# Editing a nanobody against a Paenibacillus DUF4262 protein

The target is a DUF4262 domain-containing protein from Paenibacillus.

Target sequence, possibly one domain of the protein: MQNRLKQVQEFKEKCIQKYGFYVDLAPSEGKDQCNYHTHGVLESFGHLDLQIVFPIDPKIAGALFHSVVDEIRKGQVFQAGVEYFGMVADPNMPMIFKEVWETDRKVLRMLIPDRKGIVPGKQGCDPVFDVQWRE

Starting nanobody, numbered sequentially along the chain: QVQLAESGGGLVQPGGSLRLSCSASGGFRFIYLVGWYRQAPGKQRELVASIEIYGDGDTNYADSVKGRFTISRDNVEKRVYLEMNNLKPEDTAVYYCNAKGIYGDYWGQGTQVTVSS

Computed backbone of the complex, before any changes:
């Protein structure tokens, strides 16, 4: 158990040095609910850390975070409520962000649009995707 | 809709080299794995090589191409390449780019590679 904690800490330190952030999976109510957070984006880049609350594979969540942080490195500042295009492979698919409080800090939740391009929180969004809007 | 574009196929003599390129409309945003598959006449489509788009860029190769083919990525140009060296007649096939992302798989139209005297 202590050896596992040391290995986890070393991995996080390597991620911070290489990428400026690491990804953590916060405890959730079940396997159909995921709560991924970044740590280090604020310290490294002066931008809110990010969150995904969509039940996807950890590798997919990682890919999404790296894509967004790559834009942050280039100087993009993402703001809640603004639609951003070019964040997913289809250039006509928007992404929107929502500010949420997570435990003791504010983070910026990435809201992944449904396959029709309707973002969570908008009328007609697929219920499977719309759950991301939750508090 | 994401469209993948392959280029670099052609006719080459045995022992020759080709470089295939794959790009995606809008880049590889939210794509986590890109691979090259090939299909020869009368055969099933098979994985040739794959590369993870993030992290350390881990690669995987079919045994039949190890040591001869190299998959790589260029994050600046947002392309994935397959360097094919020491080509053999059995490498003759249509080569397809495949990208795996959050919304599913995307496939290119394919590029013909022919290795013949």
């Amino acid at each position: 158990m202590q050896n596992r904690l040391k290995q986890v800490q070393e991995f996080k330190e390597k991620c911070i040095q290489k990428y400026g952030f690491y990804v953590d999976l916060a405890p959730s109510e079940g396997k159909d609910q995921c709560n991924y957070h970044t740590h280090g984006v604020l310290e490294s880049f002066g931008h809110l850390d990010l969150q995904i609350v969509f039940p996807i594979d950890p590798k997919i969540a990682g890919a999404l975070f790296h894509s967004v942080v790559d834009e942050i490195r280039k100087g993009q500042v993402f703001q809640a409520g603004v639609e951003y295009f070019g964040m997913v492979a289809d250039p006509n698919m928007p992404m929107i962000f929502k500010e949420v409080w997570e435990t003791d800090r504010k983070v910026l939740r990435m809201l992944i649009p449904d396959r029709k391009g309707i973002v969570p929180g908008k009328q007609g969004c697929d219920p499977v995707f719309d759950v991301q809007w939750r508090e | 809709q994401v469209q993948l574009a392959e280029s670099g196929g052609g006719l080459v003599q045995p022992g020759g080299s080709l470089r295939l390129s794959c790009s995606a409309s809008g880049g590889f945003r939210f794509i986590y794995l890109v691979g090259w598959y090939r299909q020869a006449p009368g055969k099933q489509r098979e994985l040739v090589a794959s590369i993870e788009i993030y992290g350390d860029g881990d690669t995987n190769y079919a045994d039949s191409v190890k040591g001869r083919f190299t998959i790589s990525r260029d994050n600046v140009e947002k392309r994935v390449y397959l360097e094919m060296n020491n080509l053999k007649p059995e490498d003759t096939a249509v080569y397809y780019c495949n990208a795996k992302g959050i919304y599913g798989d995307y496939w290119g139209q394919g590029t013909q590679v022919t290795v013949s005297s």

All structures and binding outcomes here are computed rather than measured.

## Trial 1: D56M

With D56M in CDR2, the binder is predicted to bind worse than the parent sequence, meaning the best design so far. Binder Asp56 forms a salt bridge with target Lys18. Neutral methionine cannot replace that charge pairing, and the variant has no reliably predicted pose. The edit is dropped.

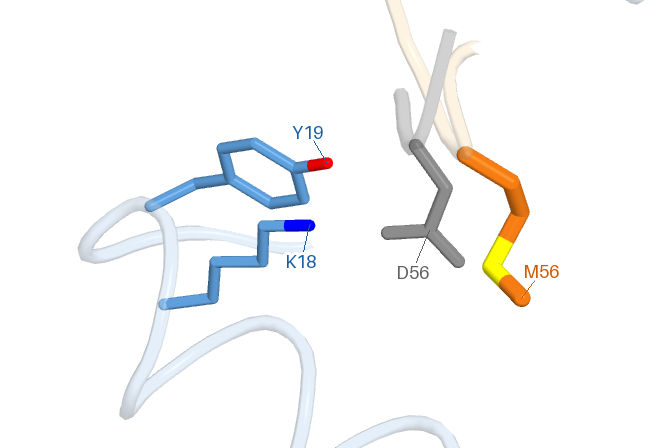
D56M beside target Lys18 and Tyr19, with the old side chain in gray, the new one in orange and target residues in blue. The close-ups each come from a single predicted structure, whose polar contacts are dashed; the text goes by what most predictions agree on, which may be fewer bonds.

## Trial 2: Y103D

The Y103D variant underperforms the parent sequence in predicted binding. Tyr103, in CDR3, rests against target Met93, Arg115 and Phe129 and hydrogen-bonds to the Pro113 backbone. Aspartate leaves the pose uncertain, probably because a short, charged side chain cannot cover the same surface. Tyrosine stays.

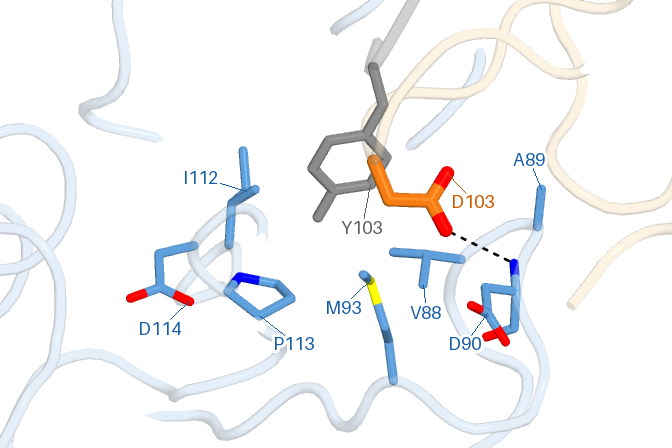
Y103D among target residues including Met93, Ile112, Pro113 and Asp114.

## Trial 3: I31V+I102K

In the modelled complex, I31V+I102K binds less favorably than the parent sequence. CDR1's Ile31 only grazes target Ala63, while CDR3's Ile102 sits against target Phe54, Ile60 and Ile112. The variant cannot be placed confidently. A charge in that hydrophobic patch is the likelier problem, though the pair does not isolate it. Neither edit is kept.

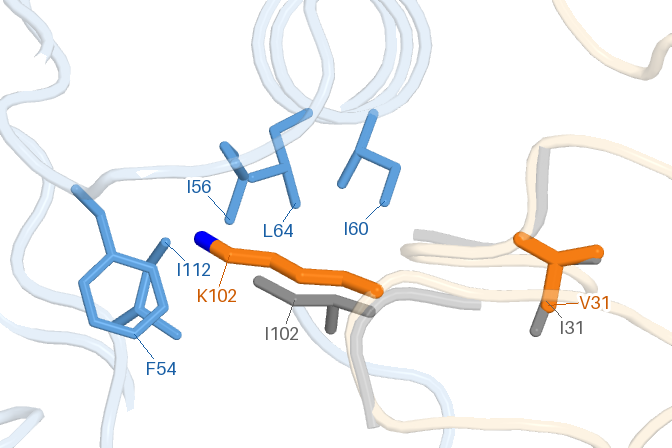
I31V+I102K laid onto the parent's pose, with target Phe54, Ile60 and Ile112.

## Trial 4: D56W

With D56W applied, predicted binding is reduced. The salt bridge to target Lys18 is again impossible, and no clear pose emerges. A large aromatic surface seems no substitute for the charge, so the binder keeps Asp56.

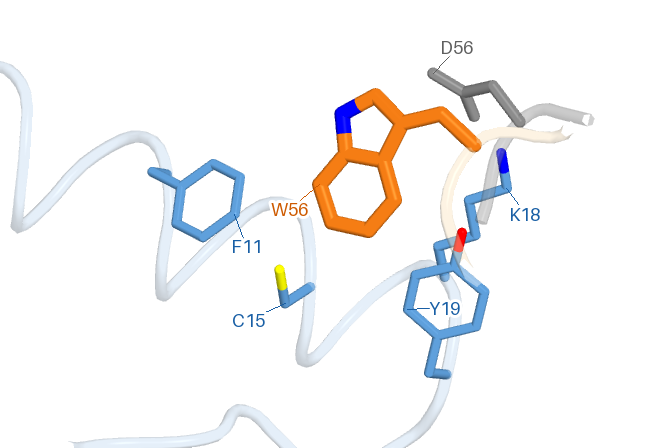
D56W laid onto the parent's pose, near target Phe11, Cys15, Lys18 and Tyr19.

## Trial 5: D56S

With D56S in place, the binder is expected to bind worse, and the edit is dropped. Serine is small and polar but cannot form a salt bridge with target Lys18, and the pose is unresolved. Three very different neutral replacements have now lost, suggesting that the negative charge matters.

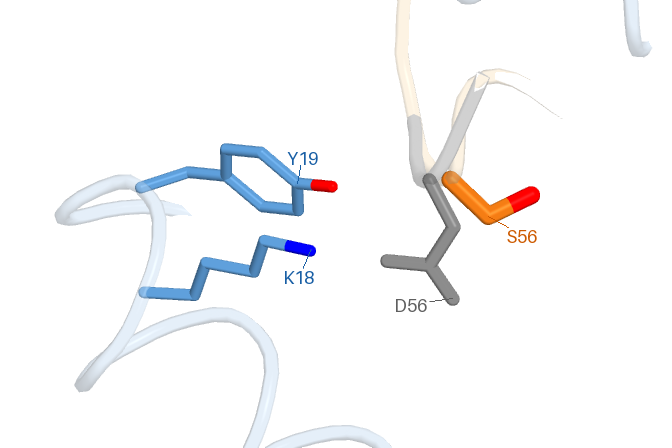
D56S laid onto the parent's pose, beside target Lys18 and Tyr19.

## Trial 6: Y103F

The Y103F variant trails the parent sequence in computed binding. Phenylalanine retains the ring but lacks the hydroxyl that binder Tyr103 offers to the backbone of target Pro113. There is no dependable pose to inspect, but the result suggests that the ring alone is not enough. Tyrosine is retained.

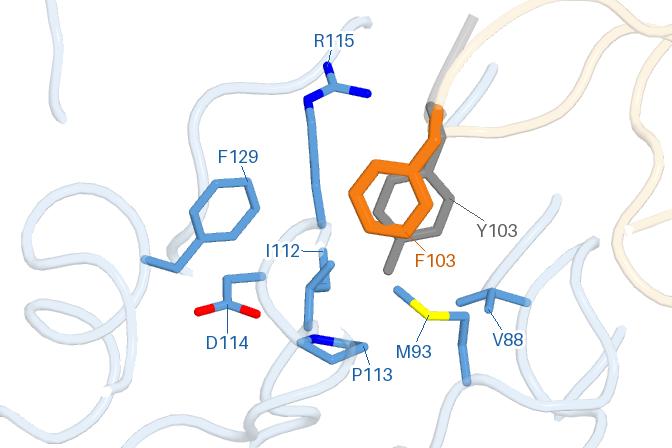
Y103F with target Met93, Pro113, Arg115 and Phe129.

## Trial 7: I102A

Modelled with the target, I102A binds less favorably than the parent sequence. Alanine's single methyl group probably cannot fill the space isoleucine occupies against target Phe54, Ile60 and Ile112. The binder's placement becomes uncertain, and the edit is set aside.

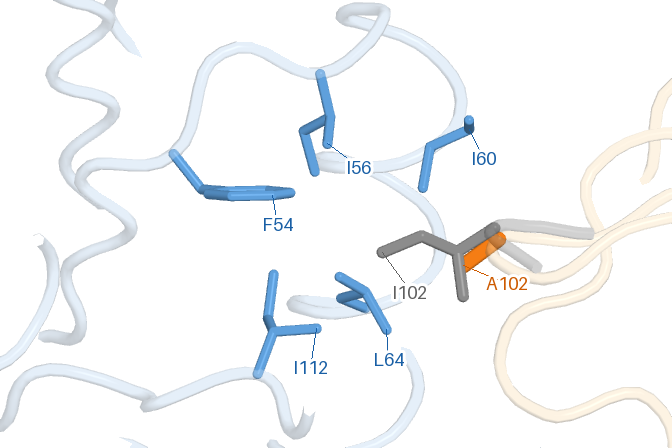
I102A with target Phe54, Ile56, Ile60, Leu64 and Ile112.

## Trial 8: I102F

With I102F applied, predicted binding is greatly enhanced. Binder Phe102 keeps the contacts with target Phe54, Ile60 and Ile112 and also reaches Ile56, Leu64 and Phe129. The ring appears to cover this hydrophobic patch more fully than isoleucine.

Elsewhere, the backbone of binder Phe30 gains a hydrogen bond to target Ser67, while its contact with target Met87 disappears. Binder Lys78 also no longer sits near the like charge of target Lys74. I102F joins the parent sequence.

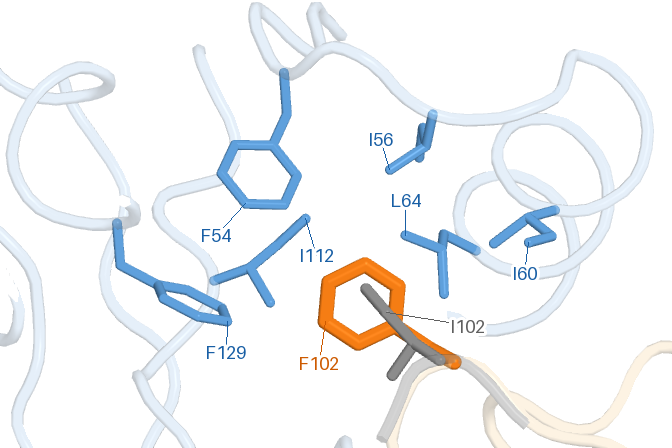
I102F with target Phe54, Ile56, Ile60, Leu64, Ile112 and Phe129.

## Trial 9: R29S

With R29S in place, the binder is predicted to bind far worse. Arg29, in CDR1, forms a salt bridge with target Glu71, hydrogen-bonds to the Gly86 backbone and lies against Met87 and Val88. Short, neutral serine yields no trustworthy pose. Losing those interactions seems to outweigh any relief from repulsion by target Lys74, and the edit is dropped.

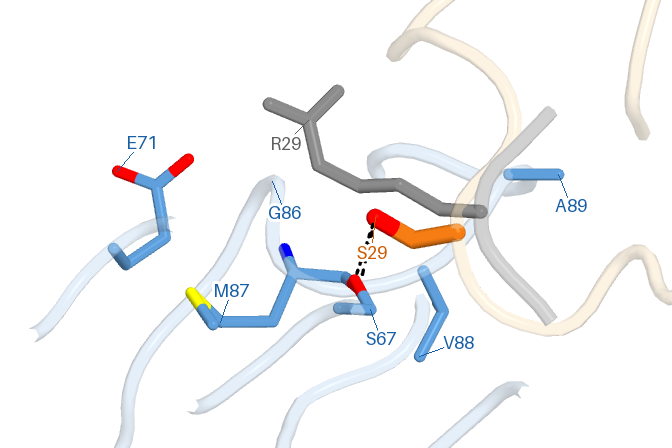
R29S near target Glu71, Gly86, Met87 and Val88.

## Trial 10: G101K

The G101K variant far outperforms the parent sequence in predicted binding. Gly101, in CDR3, makes no consistent contact, whereas lysine lies along target Val88 and Ala89 and hydrogen-bonds to the Gly86 backbone. A hydrocarbon stem with a hydrogen-bond donor at its tip seems well suited to this loop.

The pose also shifts. Binder Phe30 picks up target Val68 and Met87, and binder Glu52 settles against target Lys59. Binder Gln1 and Val2 lose their contacts with target Asp90 and Ala89, while binder Arg29 is no longer close to target Lys74. G101K is carried forward.

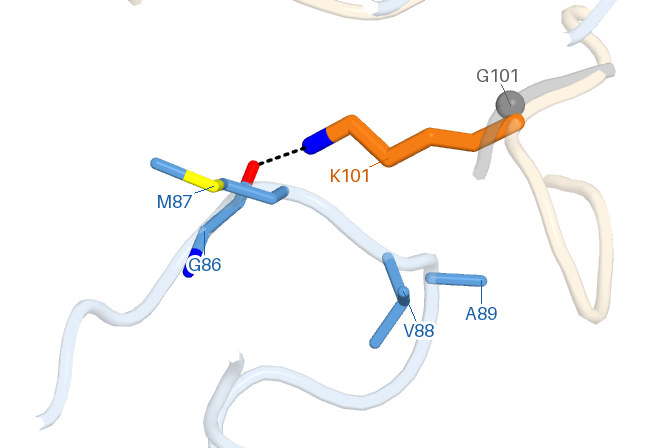
G101K with the old binder laid onto the new pose, beside target Gly86, Met87, Val88 and Ala89.

## Trial 11: K101P+Y106L

In the computed complex, K101P+Y106L binds far less favorably than the parent sequence. Both CDR3 positions keep their packing, but proline loses lysine's hydrogen bond to target Gly86, and leucine loses tyrosine's to the target Ala89 backbone. Binder Phe102 also gives up its backbone bond with Ala89 and its contact with target Val88.

Although binder Arg29 regains a bond to Gly86, the hold on this loop appears weaker. Either edit could be responsible, and both are dropped.

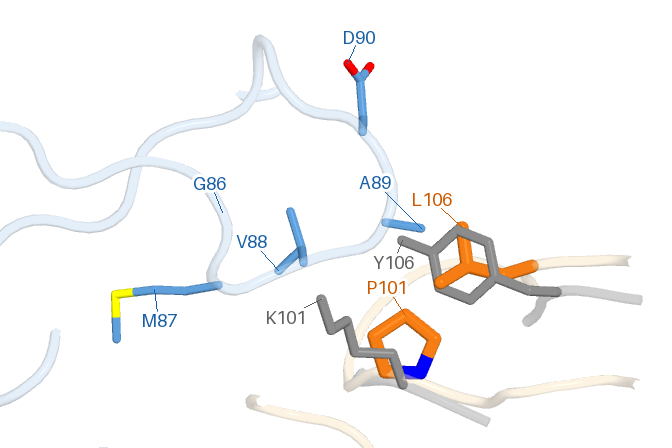
K101P+Y106L along the target loop from Gly86 to Asp90.

## Trial 12: Y54L+G104E

With Y54L+G104E applied, predicted binding is sharply reduced. CDR2's Tyr54 leans on target Ala63 and His66 and hydrogen-bonds to Ser67 in the same helix. CDR3's Gly104 only brushes target Ala89. Leucine removes the ring and hydroxyl, while glutamate adds bulk and charge at a flexible position. With no reliable pose, the contacts cannot show which matters more. Neither edit is kept.

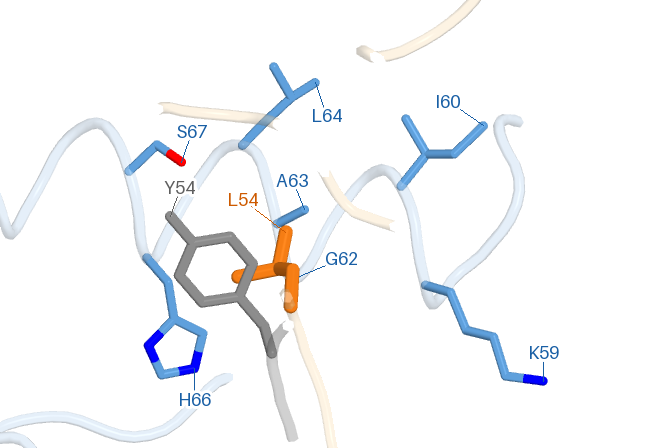
Y54L laid onto the parent's pose, with target Ala63, His66 and Ser67.

## Trial 13: R29S+F102L

With R29S+F102L in place, the binder is expected to bind better, and this becomes the parent sequence. Binder Ser29 gives up the salt bridge to target Glu71 and only skims that residue and Ser67. Binder Leu102 loses target Ile56 but keeps Ile60, Val88, Ile112 and the backbone bond with Ala89. Binder Tyr32 gains contact with target Lys59, binder Glu52 loses its salt bridge to that lysine, and binder Tyr103 leaves target Val88.

These contacts do not readily explain the gain, and neither edit can be credited alone. Arginine may be more dispensable than in trial 9 because binder Lys101 now holds target Gly86 and Val88.

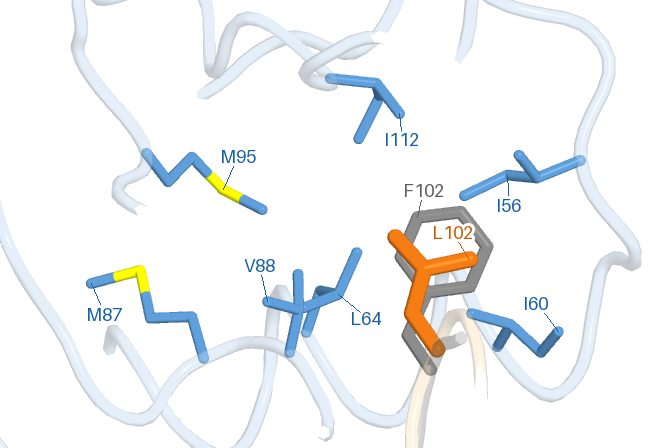
F102L with target Ile56, Ile60, Val88 and Ile112.

## Trial 14: K101G

The K101G variant falls far short of the parent sequence in predicted binding. Reverting to glycine removes the side chain that bonds to target Gly86 and covers Val88 and Ala89, and no convincing pose remains. This supports lysine's role on that loop, and it stays.

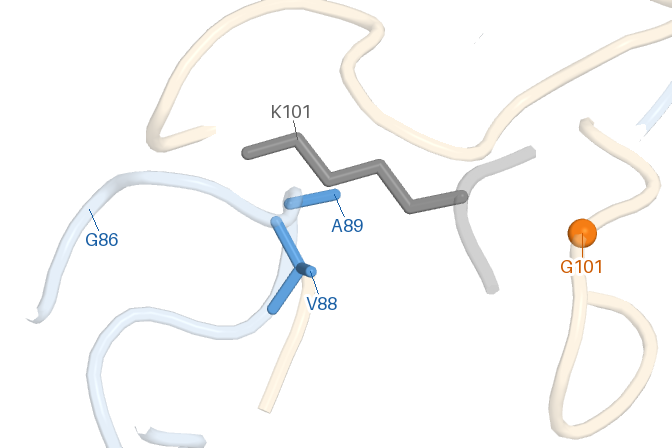
K101G beside target Gly86, Val88 and Ala89.

## Trial 15: G104P

In the modelled complex, G104P binds much less favorably than the parent sequence. Glycine makes marginal contact with target Ala89, as proline does with Ala89 and Asp90. Binder Tyr103 gains backbone hydrogen bonds to both but loses its packing against target Pro113, and binder Leu102 loses target Ile60. Rigid proline may reshape CDR3 at the expense of this packing. The edit is dropped.

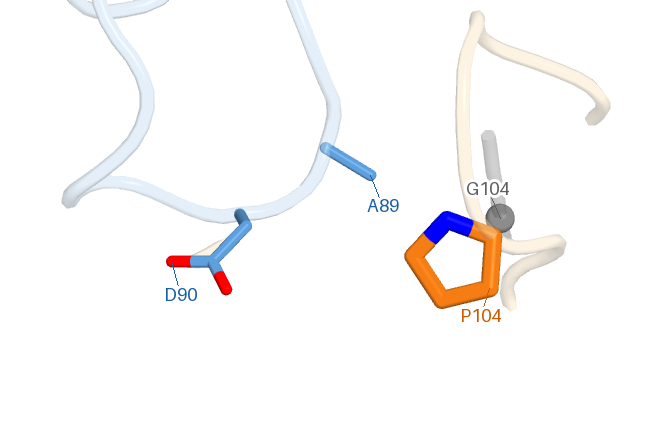
G104P beside target Ala89 and Asp90.

## What this target wants from a binder

The best design comes from trial 13. It carries R29S+G101K+I102L relative to the starting nanobody and is predicted to bind far better.

Final sequence: QVQLAESGGGLVQPGGSLRLSCSASGGFSFIYLVGWYRQAPGKQRELVASIEIYGDGDTNYADSVKGRFTISRDNVEKRVYLEMNNLKPEDTAVYYCNAKKLYGDYWGQGTQVTVSS

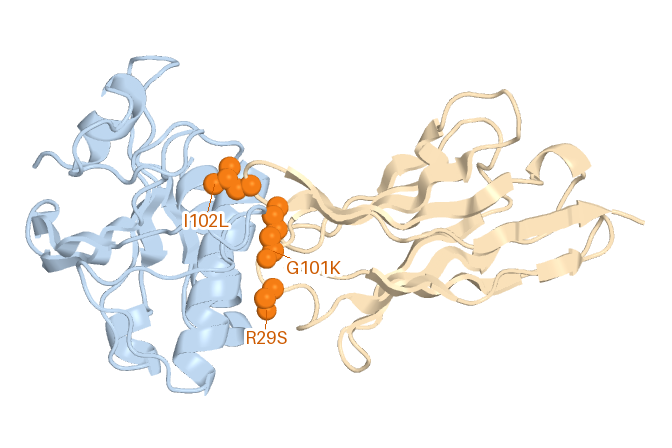
The whole final complex, with the target in pale blue, the binder in pale orange and the side chains that differ from the start as orange spheres.

The predictions favor a CDR3 that combines hydrophobic packing with hydrogen bonds to the target's backbone. Position 101 suits a long donor such as lysine, reaching target Gly86. Position 102 suits a sizeable hydrophobic residue, leucine or phenylalanine, against target Ile60, Val88 and Ile112. Position 103 favors tyrosine, with its hydroxyl bonded to target Pro113. Binder Tyr106 similarly bonds to target Ala89, though it is never edited alone.

Along the target helix, binder Phe30, Tyr32 and Tyr54 supply aromatic packing, and binder Glu52 meets target Lys59. Their individual contributions are untested. Aspartate is favored at binder position 56, at least in the starting pose, while Arg29 appears replaceable only in a suitable context, here with Lys101 and Leu102.

The predictions argue against alanine and probably a charge at 102, removing the hydroxyl at 103, glycine at 101 and proline at 104. Extra backbone hydrogen bonds do not appear worth having when they cost CDR3 its hydrophobic packing.